# A nanobody against RNA 2',3'-cyclic phosphodiesterase

The target, RNA 2',3'-cyclic phosphodiesterase from Actinomycetota: MTRAFISVPLPEMIRANLLELDRTQQGISWSPPGQWHITLQFFEDVDIKKVKELLLGMKAQGAVATIGPRVTRLGEEVLVVPVNGLSRLAEQVRSTMSPQSSGVSLPYVGHITLGRIKKIINADLEGVRIEGSFQVTELLLVESRGTPNGYSHSVVGSQRLV

The starting nanobody: QVQLQESGGGLVQPGGSLRLSCAASGFTFRYYIMSWVRQAPGEGREWVSTILNPSGITYYADSVKGRFTIARDNVKNTLYLLMDSLKSDDTAVYYCARRDAKSQNLAYWGQGTQVTVSS

In silico complex, binder last:
Amino acid sequence: MTRAFISVPLPEMIRANLLELDRTQQGISWSPPGQWHITLQFFEDVDIKKVKELLLGMKAQGAVATIGPRVTRLGEEVLVVPVNGLSRLAEQVRSTMSPQSSGVSLPYVGHITLGRIKKIINADLEGVRIEGSFQVTELLLVESRGTPNGYSHSVVGSQRLV
Amino acid sequence: QVQLQESGGGLVQPGGSLRLSCAASGFTFRYYIMSWVRQAPGEGREWVSTILNPSGITYYADSVKGRFTIARDNVKNTLYLLMDSLKSDDTAVYYCARRDAKSQNLAYWGQGTQVTVSS
């Protein structure tokens, strides 16, 4: 039983832009900067060896990811940076990992999670400008494990894109 | 309590236009991605369009692209679907739906409004 996800890692320049955001506000549980990523596909409980084999056999073209233009909310509790440009790549990952599908087909909506709001706050980052774009050239398979202080992430596979 | 109430459906001739509205209450509307979904008689539900929060990028099913426009008013807590160049294949019950923040599935639905395109 393994919690895992297919991830787009952030290049150093994008990480540096995110580090300039003011994360001193109390009442927000901030995601560690080392864990910032863009999820293409999440798995609650998966055979990670099978997912790794599927990832390594996948051929996909790279994409341009565009972040921003502003920090926003995703529901009541989560602050994110929106990400555009990954819909086609996310669909290729989904179809590779789950070739049969049923029900309503929804568009992929990408984001980078910055933190979770735990208390009422008088100033948050919603609306703060944050922008950037980069070529996606690599996908990671990341195993996620719960710890007392959050989640521990371990890269267990990778695949280059063309 | 999350509530979504659609309105604006009706009978229209092919090539006509309609504007659907969805009044939202019980949650902070501007924090949520919103969608329109439709269901034709005897068929499953079909995704139509999605608009990102708070106001942003729009997505359309290929079957409606160029003809339908999704919009939101975060002051009035209202989602809209402007439908132009309507075809008989657009006949369906149209539902307003809120995407769940955790699962990213459509978890909350309105009761629907009937759109009928007939000559």

The site combined strands and loops of the target. L74, L106, P107 and V109 offered nonpolar surface, R73 and G75 offered backbone hydrogen bonds, and E76 and E126 carried negative charge. The nanobody laid CDR1 along target residues 73–76, while CDR2, CDR3 and framework W47 met the target loop at 106–109. Numbering is sequential along each chain and follows no antibody scheme.

Every structure and outcome here was computed, not measured in a laboratory. Each nanobody mutant was compared with the template, the best design up to that point.

1. Under R30N, the interface was predicted to become weaker. R30 in CDR1 had formed a salt bridge with target E126, whereas the shorter, neutral asparagine found no lasting partner. Binder N53 also lost its hydrogen bond to the backbone of target R73, so both losses may have mattered.

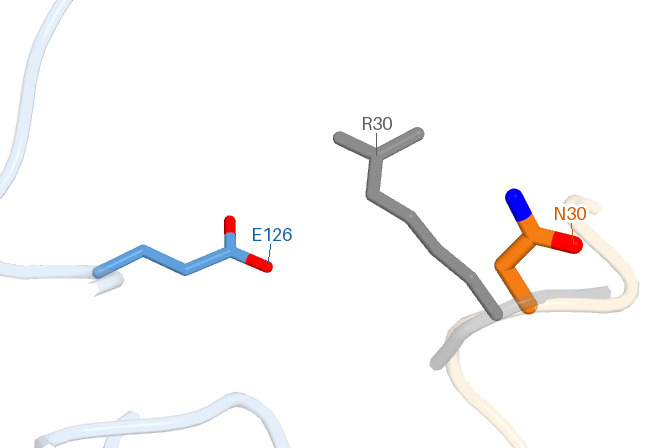
R30N beside target E126, with the old side chain gray, the new one orange and the target blue. Only one of the repeated predictions is pictured each time, with dashes for its possible hydrogen bonds; the text goes by what most predictions agree on, which may be fewer bonds.

2. In predicted binding, the Y59M mutant was essentially unchanged. Methionine rested against target P107 as the CDR2 tyrosine had, suggesting that this contact did not require a ring. Other contacts were both gained and lost, and the starting design remained the template.

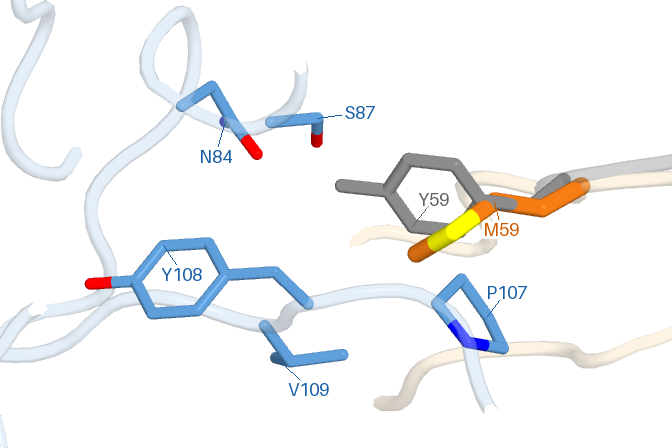
Y59M with target P107, Y108 and V109.

3. The affinity of T28S+P54Y+R99W+K102E was estimated to be higher than the template's. In CDR2, P54 had only grazed target T72, but tyrosine covered target T72, L74 and P82. In CDR3, W99 exchanged arginine's contacts with target L106 and P107 for packing against target L74, and E102 gained a salt bridge to target R116. S28 kept the backbone hydrogen bond to target E76. Wider nonpolar coverage plausibly helped, though no replacement was isolated. This mutant became the template.

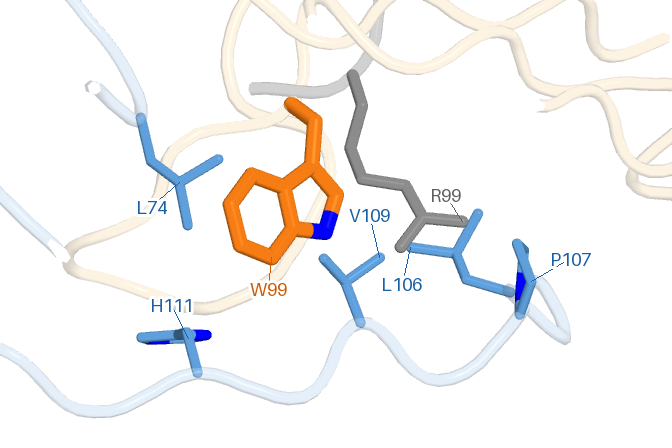
R99W with target L74, L106, P107 and V109.

4. The I33T mutant was predicted to bind far less strongly than the template. I33 in CDR1 had spanned target L74 and V109, while threonine only brushed the former. A smaller, polar side chain apparently suited this hydrophobic surface poorly, even though binder W99 now reached target V109.

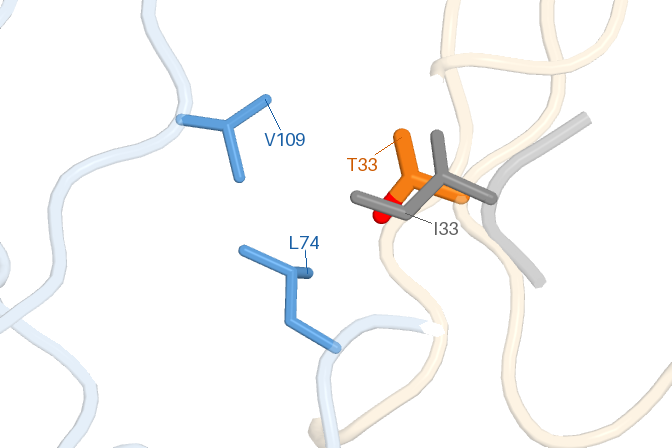
I33T with target L74 and V109.

5. With Y54T, the modelled interface became weaker. Threonine retained the contact with target T72 but lost target L74 and P82, suggesting that the ring was useful for its reach across the strands.

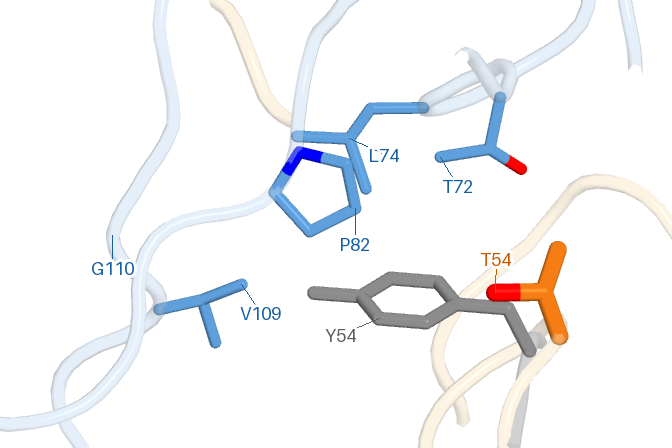
Y54T with target T72, L74 and P82.

6. Computed binding of the E102S mutant was about the same. Serine gave up the salt bridge to target R116 and made no stable contact of its own. The ion pair probably added little, as is common where water competes for charges. The template kept E102.

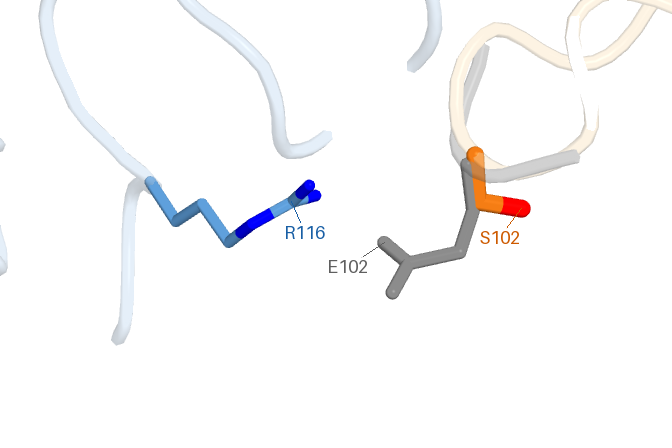
E102S with target R116.

7. The estimated affinity of T50G was lower than the template's. T50 in CDR2 had lain against target P107, and glycine, lacking a side chain, lost that contact. Added backbone flexibility may also have carried a cost.

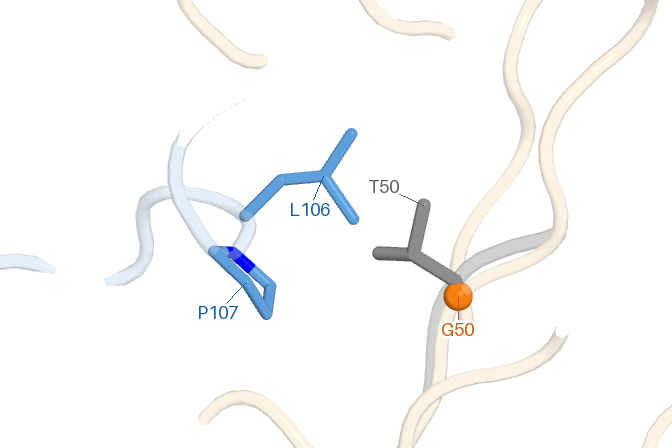
T50G with target L106 and P107.

8. The N53D mutant was expected to bind much less strongly than the template. N53 in CDR2 had hydrogen-bonded to the backbone of target R73; aspartate merely skimmed target T72 and R73. An amide can donate a hydrogen bond to a backbone carbonyl and a carboxylate cannot, which may explain the penalty. Binder Y31 and W47 also lost some packing.

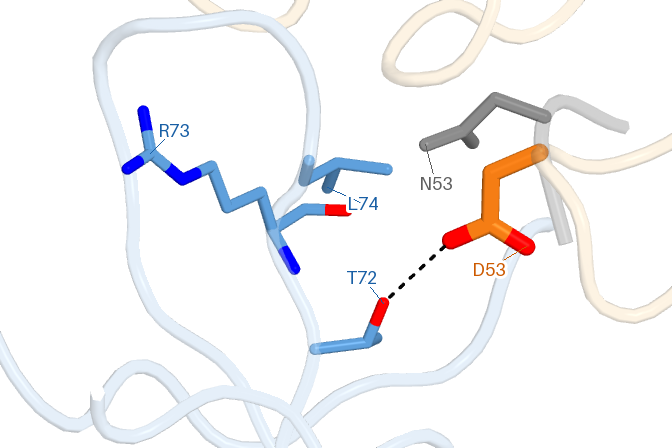
N53D with target T72, R73 and L74.

9. Under A101I, the interface was predicted to become stronger. The CDR3 alanine had touched only target L74, while isoleucine also reached target V78 and H111, probably filling unused space. Contact with target V109 passed from binder L52 to W99. The replacement joined the template.

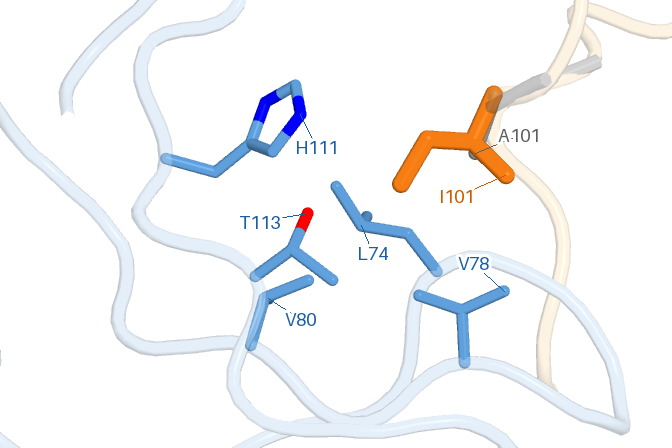
A101I with target L74, V78 and H111.

10. In predicted binding, S28N+I33V+W99L+I101A was impaired. N28 preserved the contacts with target E76, but V33 lost target L74, L99 traded target L74 and V109 for target L106, and A101 lost target V78 and H111. Shrinking three hydrophobic side chains together probably thinned the packing, although their shares could not be separated.

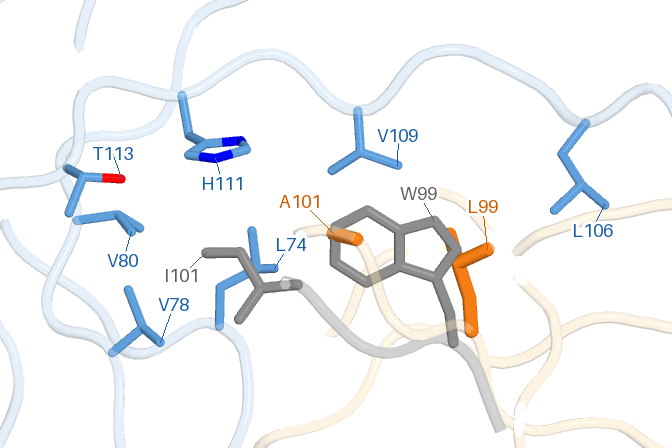
I101A and W99L with target L74, V78, L106, V109 and H111.

11. The affinity of Q104M was estimated to exceed the template's. The CDR3 glutamine had made only glancing contact with target T39 and H111. Methionine, similarly long but nonpolar, settled against target V109 and H111, apparently extending the hydrophobic patch. Nearby, binder L52 regained target V109, W99 shifted from target L74 to target L106 and P107, and I101 released target H111. This mutant became the template.

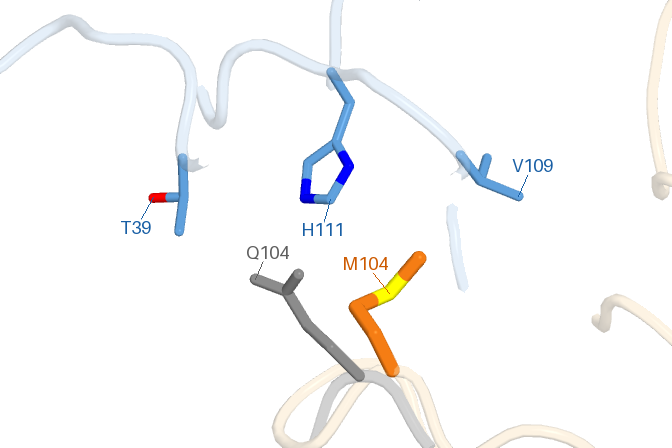
Q104M with target T39, V109 and H111.

12. The L106H mutant was predicted to bind less strongly than the template. Binder L106 in CDR3 had packed against the target's own L106, which the more polar histidine scarcely met. Binder W99 also withdrew from target L106 and P107, suggesting a looser hold on that loop.

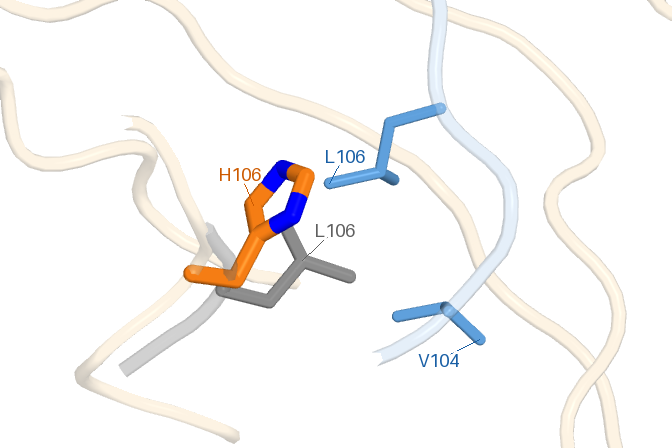
L106H with target V104 and L106.

13. With R30K+T50V+Y59A+N105Y, the modelled interface became much weaker. Lysine kept the charge of R30 but not its salt bridge to target E126. V50 still met target P107, whereas A59 no longer did. Position 105 in CDR3 stayed marginal, grazing target Q41 instead of target L106. Binder W47, W99 and M104 also lost contacts along the target's 106–109 loop, so the damage was probably cumulative.

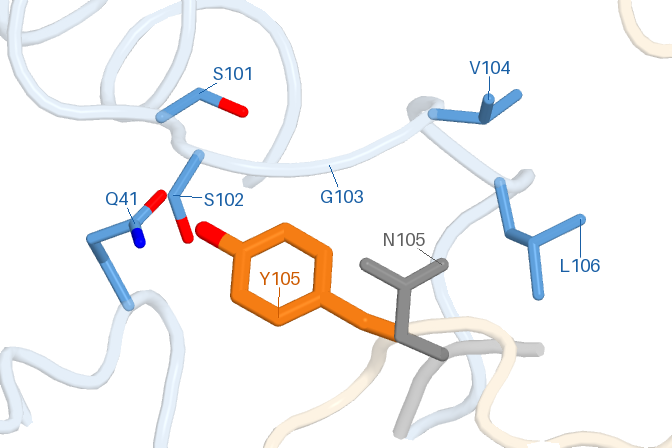
N105Y with target Q41, V104 and L106.

14. Computed binding of the I101V mutant was essentially unchanged. Valine reached target L74 and V78 just as isoleucine had, so either branched side chain seemed sufficient. The template kept I101.

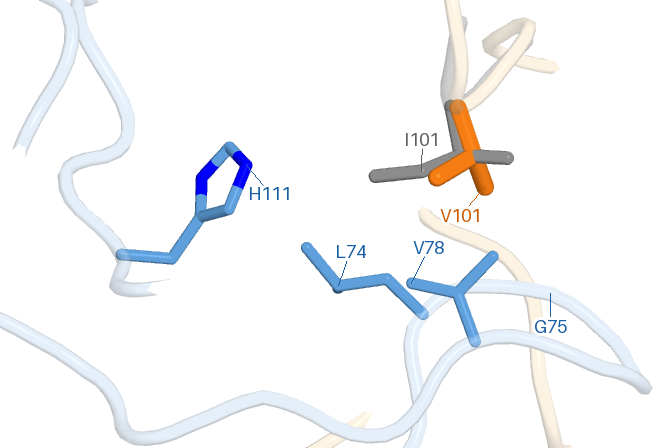
I101V with target L74, V78 and H111.

15. The estimated affinity of R30K+T50A+Y54F+M104V fell far below the template's. F54 preserved the tyrosine's packing, but K30 again lacked the salt bridge and A50 hardly reached target P107. V104 met target F42 in place of target V109 and H111, and binder I101 lost target V78. The contacts pointed away from F54 as the cause without singling out another replacement.

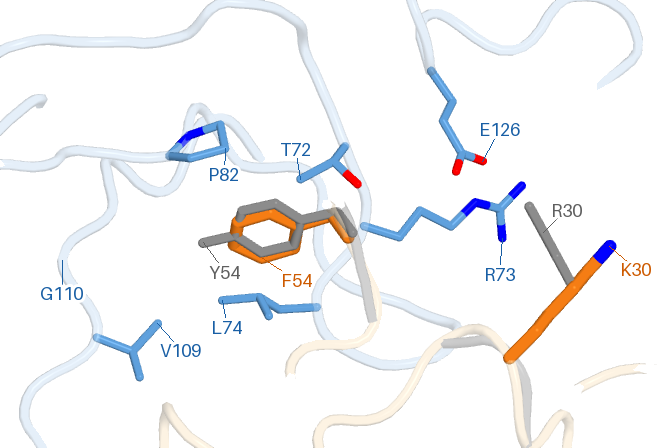
Y54F and R30K with target T72, L74, P82 and E126.

16. The Y31N+Y32T+T50I+I101M mutant was expected to bind far less strongly than the template. The two CDR1 tyrosines had covered target G75 and E76, with Y31 also against target R73. T50 had met target P107, and I101 target L74 and V78. The mutant could not be placed reliably on the target, so no new contacts were available to explain the loss.

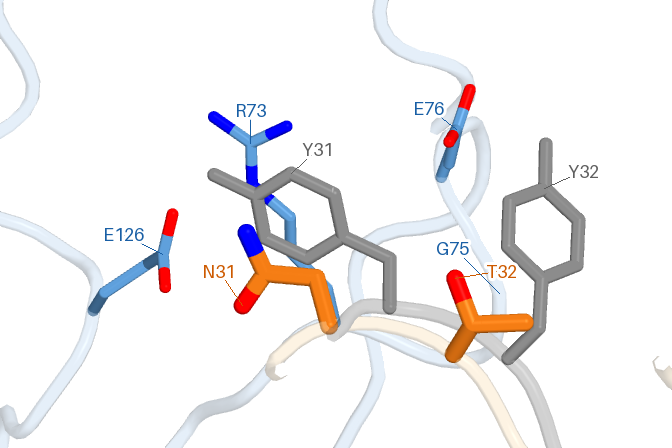
Y31N and Y32T with target R73, G75 and E76.

17. Under S28Y+Y31D+Y59F+N105V, the interface was predicted to weaken. Y28 lost the backbone hydrogen bond to target E76. D31 gained a salt bridge to target R73 but sat near the like charge of target E126, whose bridge to binder R30 disappeared. F59 and V105 behaved much like their predecessors. Repulsion and lost bonds may have outweighed the new ion pair.

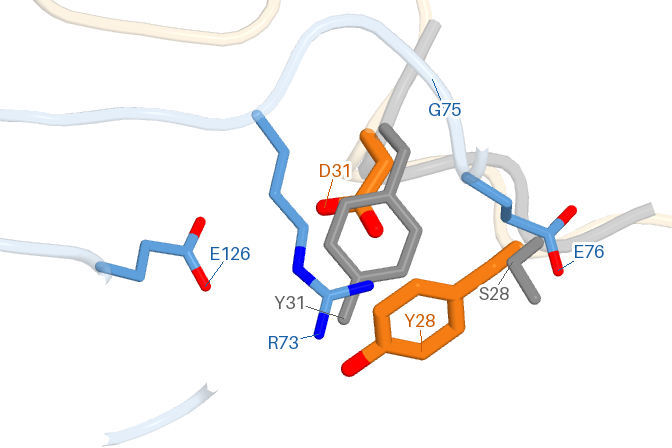
Y31D and S28Y with target R73, E76 and E126.

18. In predicted binding, Y31L+Y32N+I33F+E102Y was severely impaired. L31 and F33 kept the earlier contacts, but N32 lost the tyrosine's hold on target G75 and E76. Y102 exchanged its salt bridge for packing against target R116 and a hydrogen bond to target E77. Binder Y54 lost target L74, and binder R30 approached the like charge of target R73. A poorer fit of CDR1 was one plausible cause.

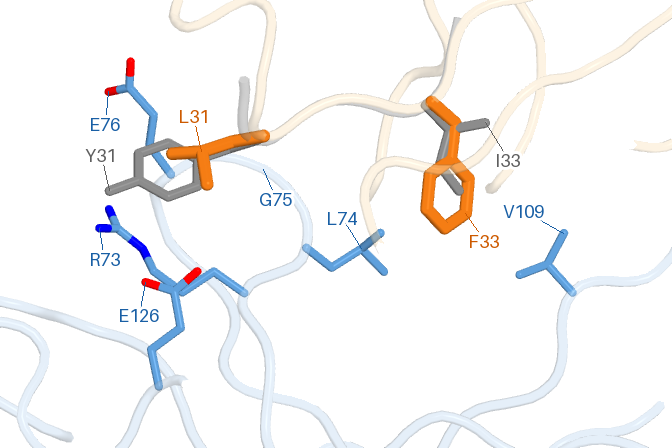
Y31L and I33F with target R73, L74, G75 and V109.

The best design was mutant 11, carrying T28S+P54Y+R99W+A101I+K102E+Q104M. Its interface was modelled with confidence, and it was predicted to bind far better than the starting nanobody.

Its sequence: QVQLQESGGGLVQPGGSLRLSCAASGFSFRYYIMSWVRQAPGEGREWVSTILNYSGITYYADSVKGRFTIARDNVKNTLYLLMDSLKSDDTAVYYCARWDIESMNLAYWGQGTQVTVSS

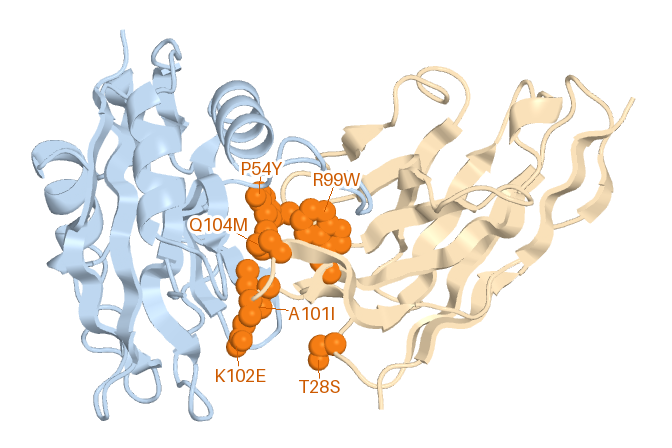
The final complex, with the target pale blue, the binder pale orange and side chains that differ from the start as orange spheres.

The predictions favored broad nonpolar coverage of target L74, V78 and the 106–109 loop. On the binder, this meant isoleucine at 33, an aromatic ring at 54, isoleucine or valine at 101, methionine at 104 and leucine at 106, with T50 against target P107. Binder W47 and W99 completed the patch, although neither was tested alone. The favored polar contacts were an amide at binder 53 for the backbone of target R73 and arginine at binder 30 for target E126. Binder Y31 and Y32 seemed worth keeping, on evidence from combined replacements only, while position 59 tolerated methionine and 102 serine.

The predictions disfavored small or polar replacements within the hydrophobic patch, glycine at 50 and aspartate at 53. Less certainly, they also argued against lysine at 30 and against placing an acidic side chain near target E126.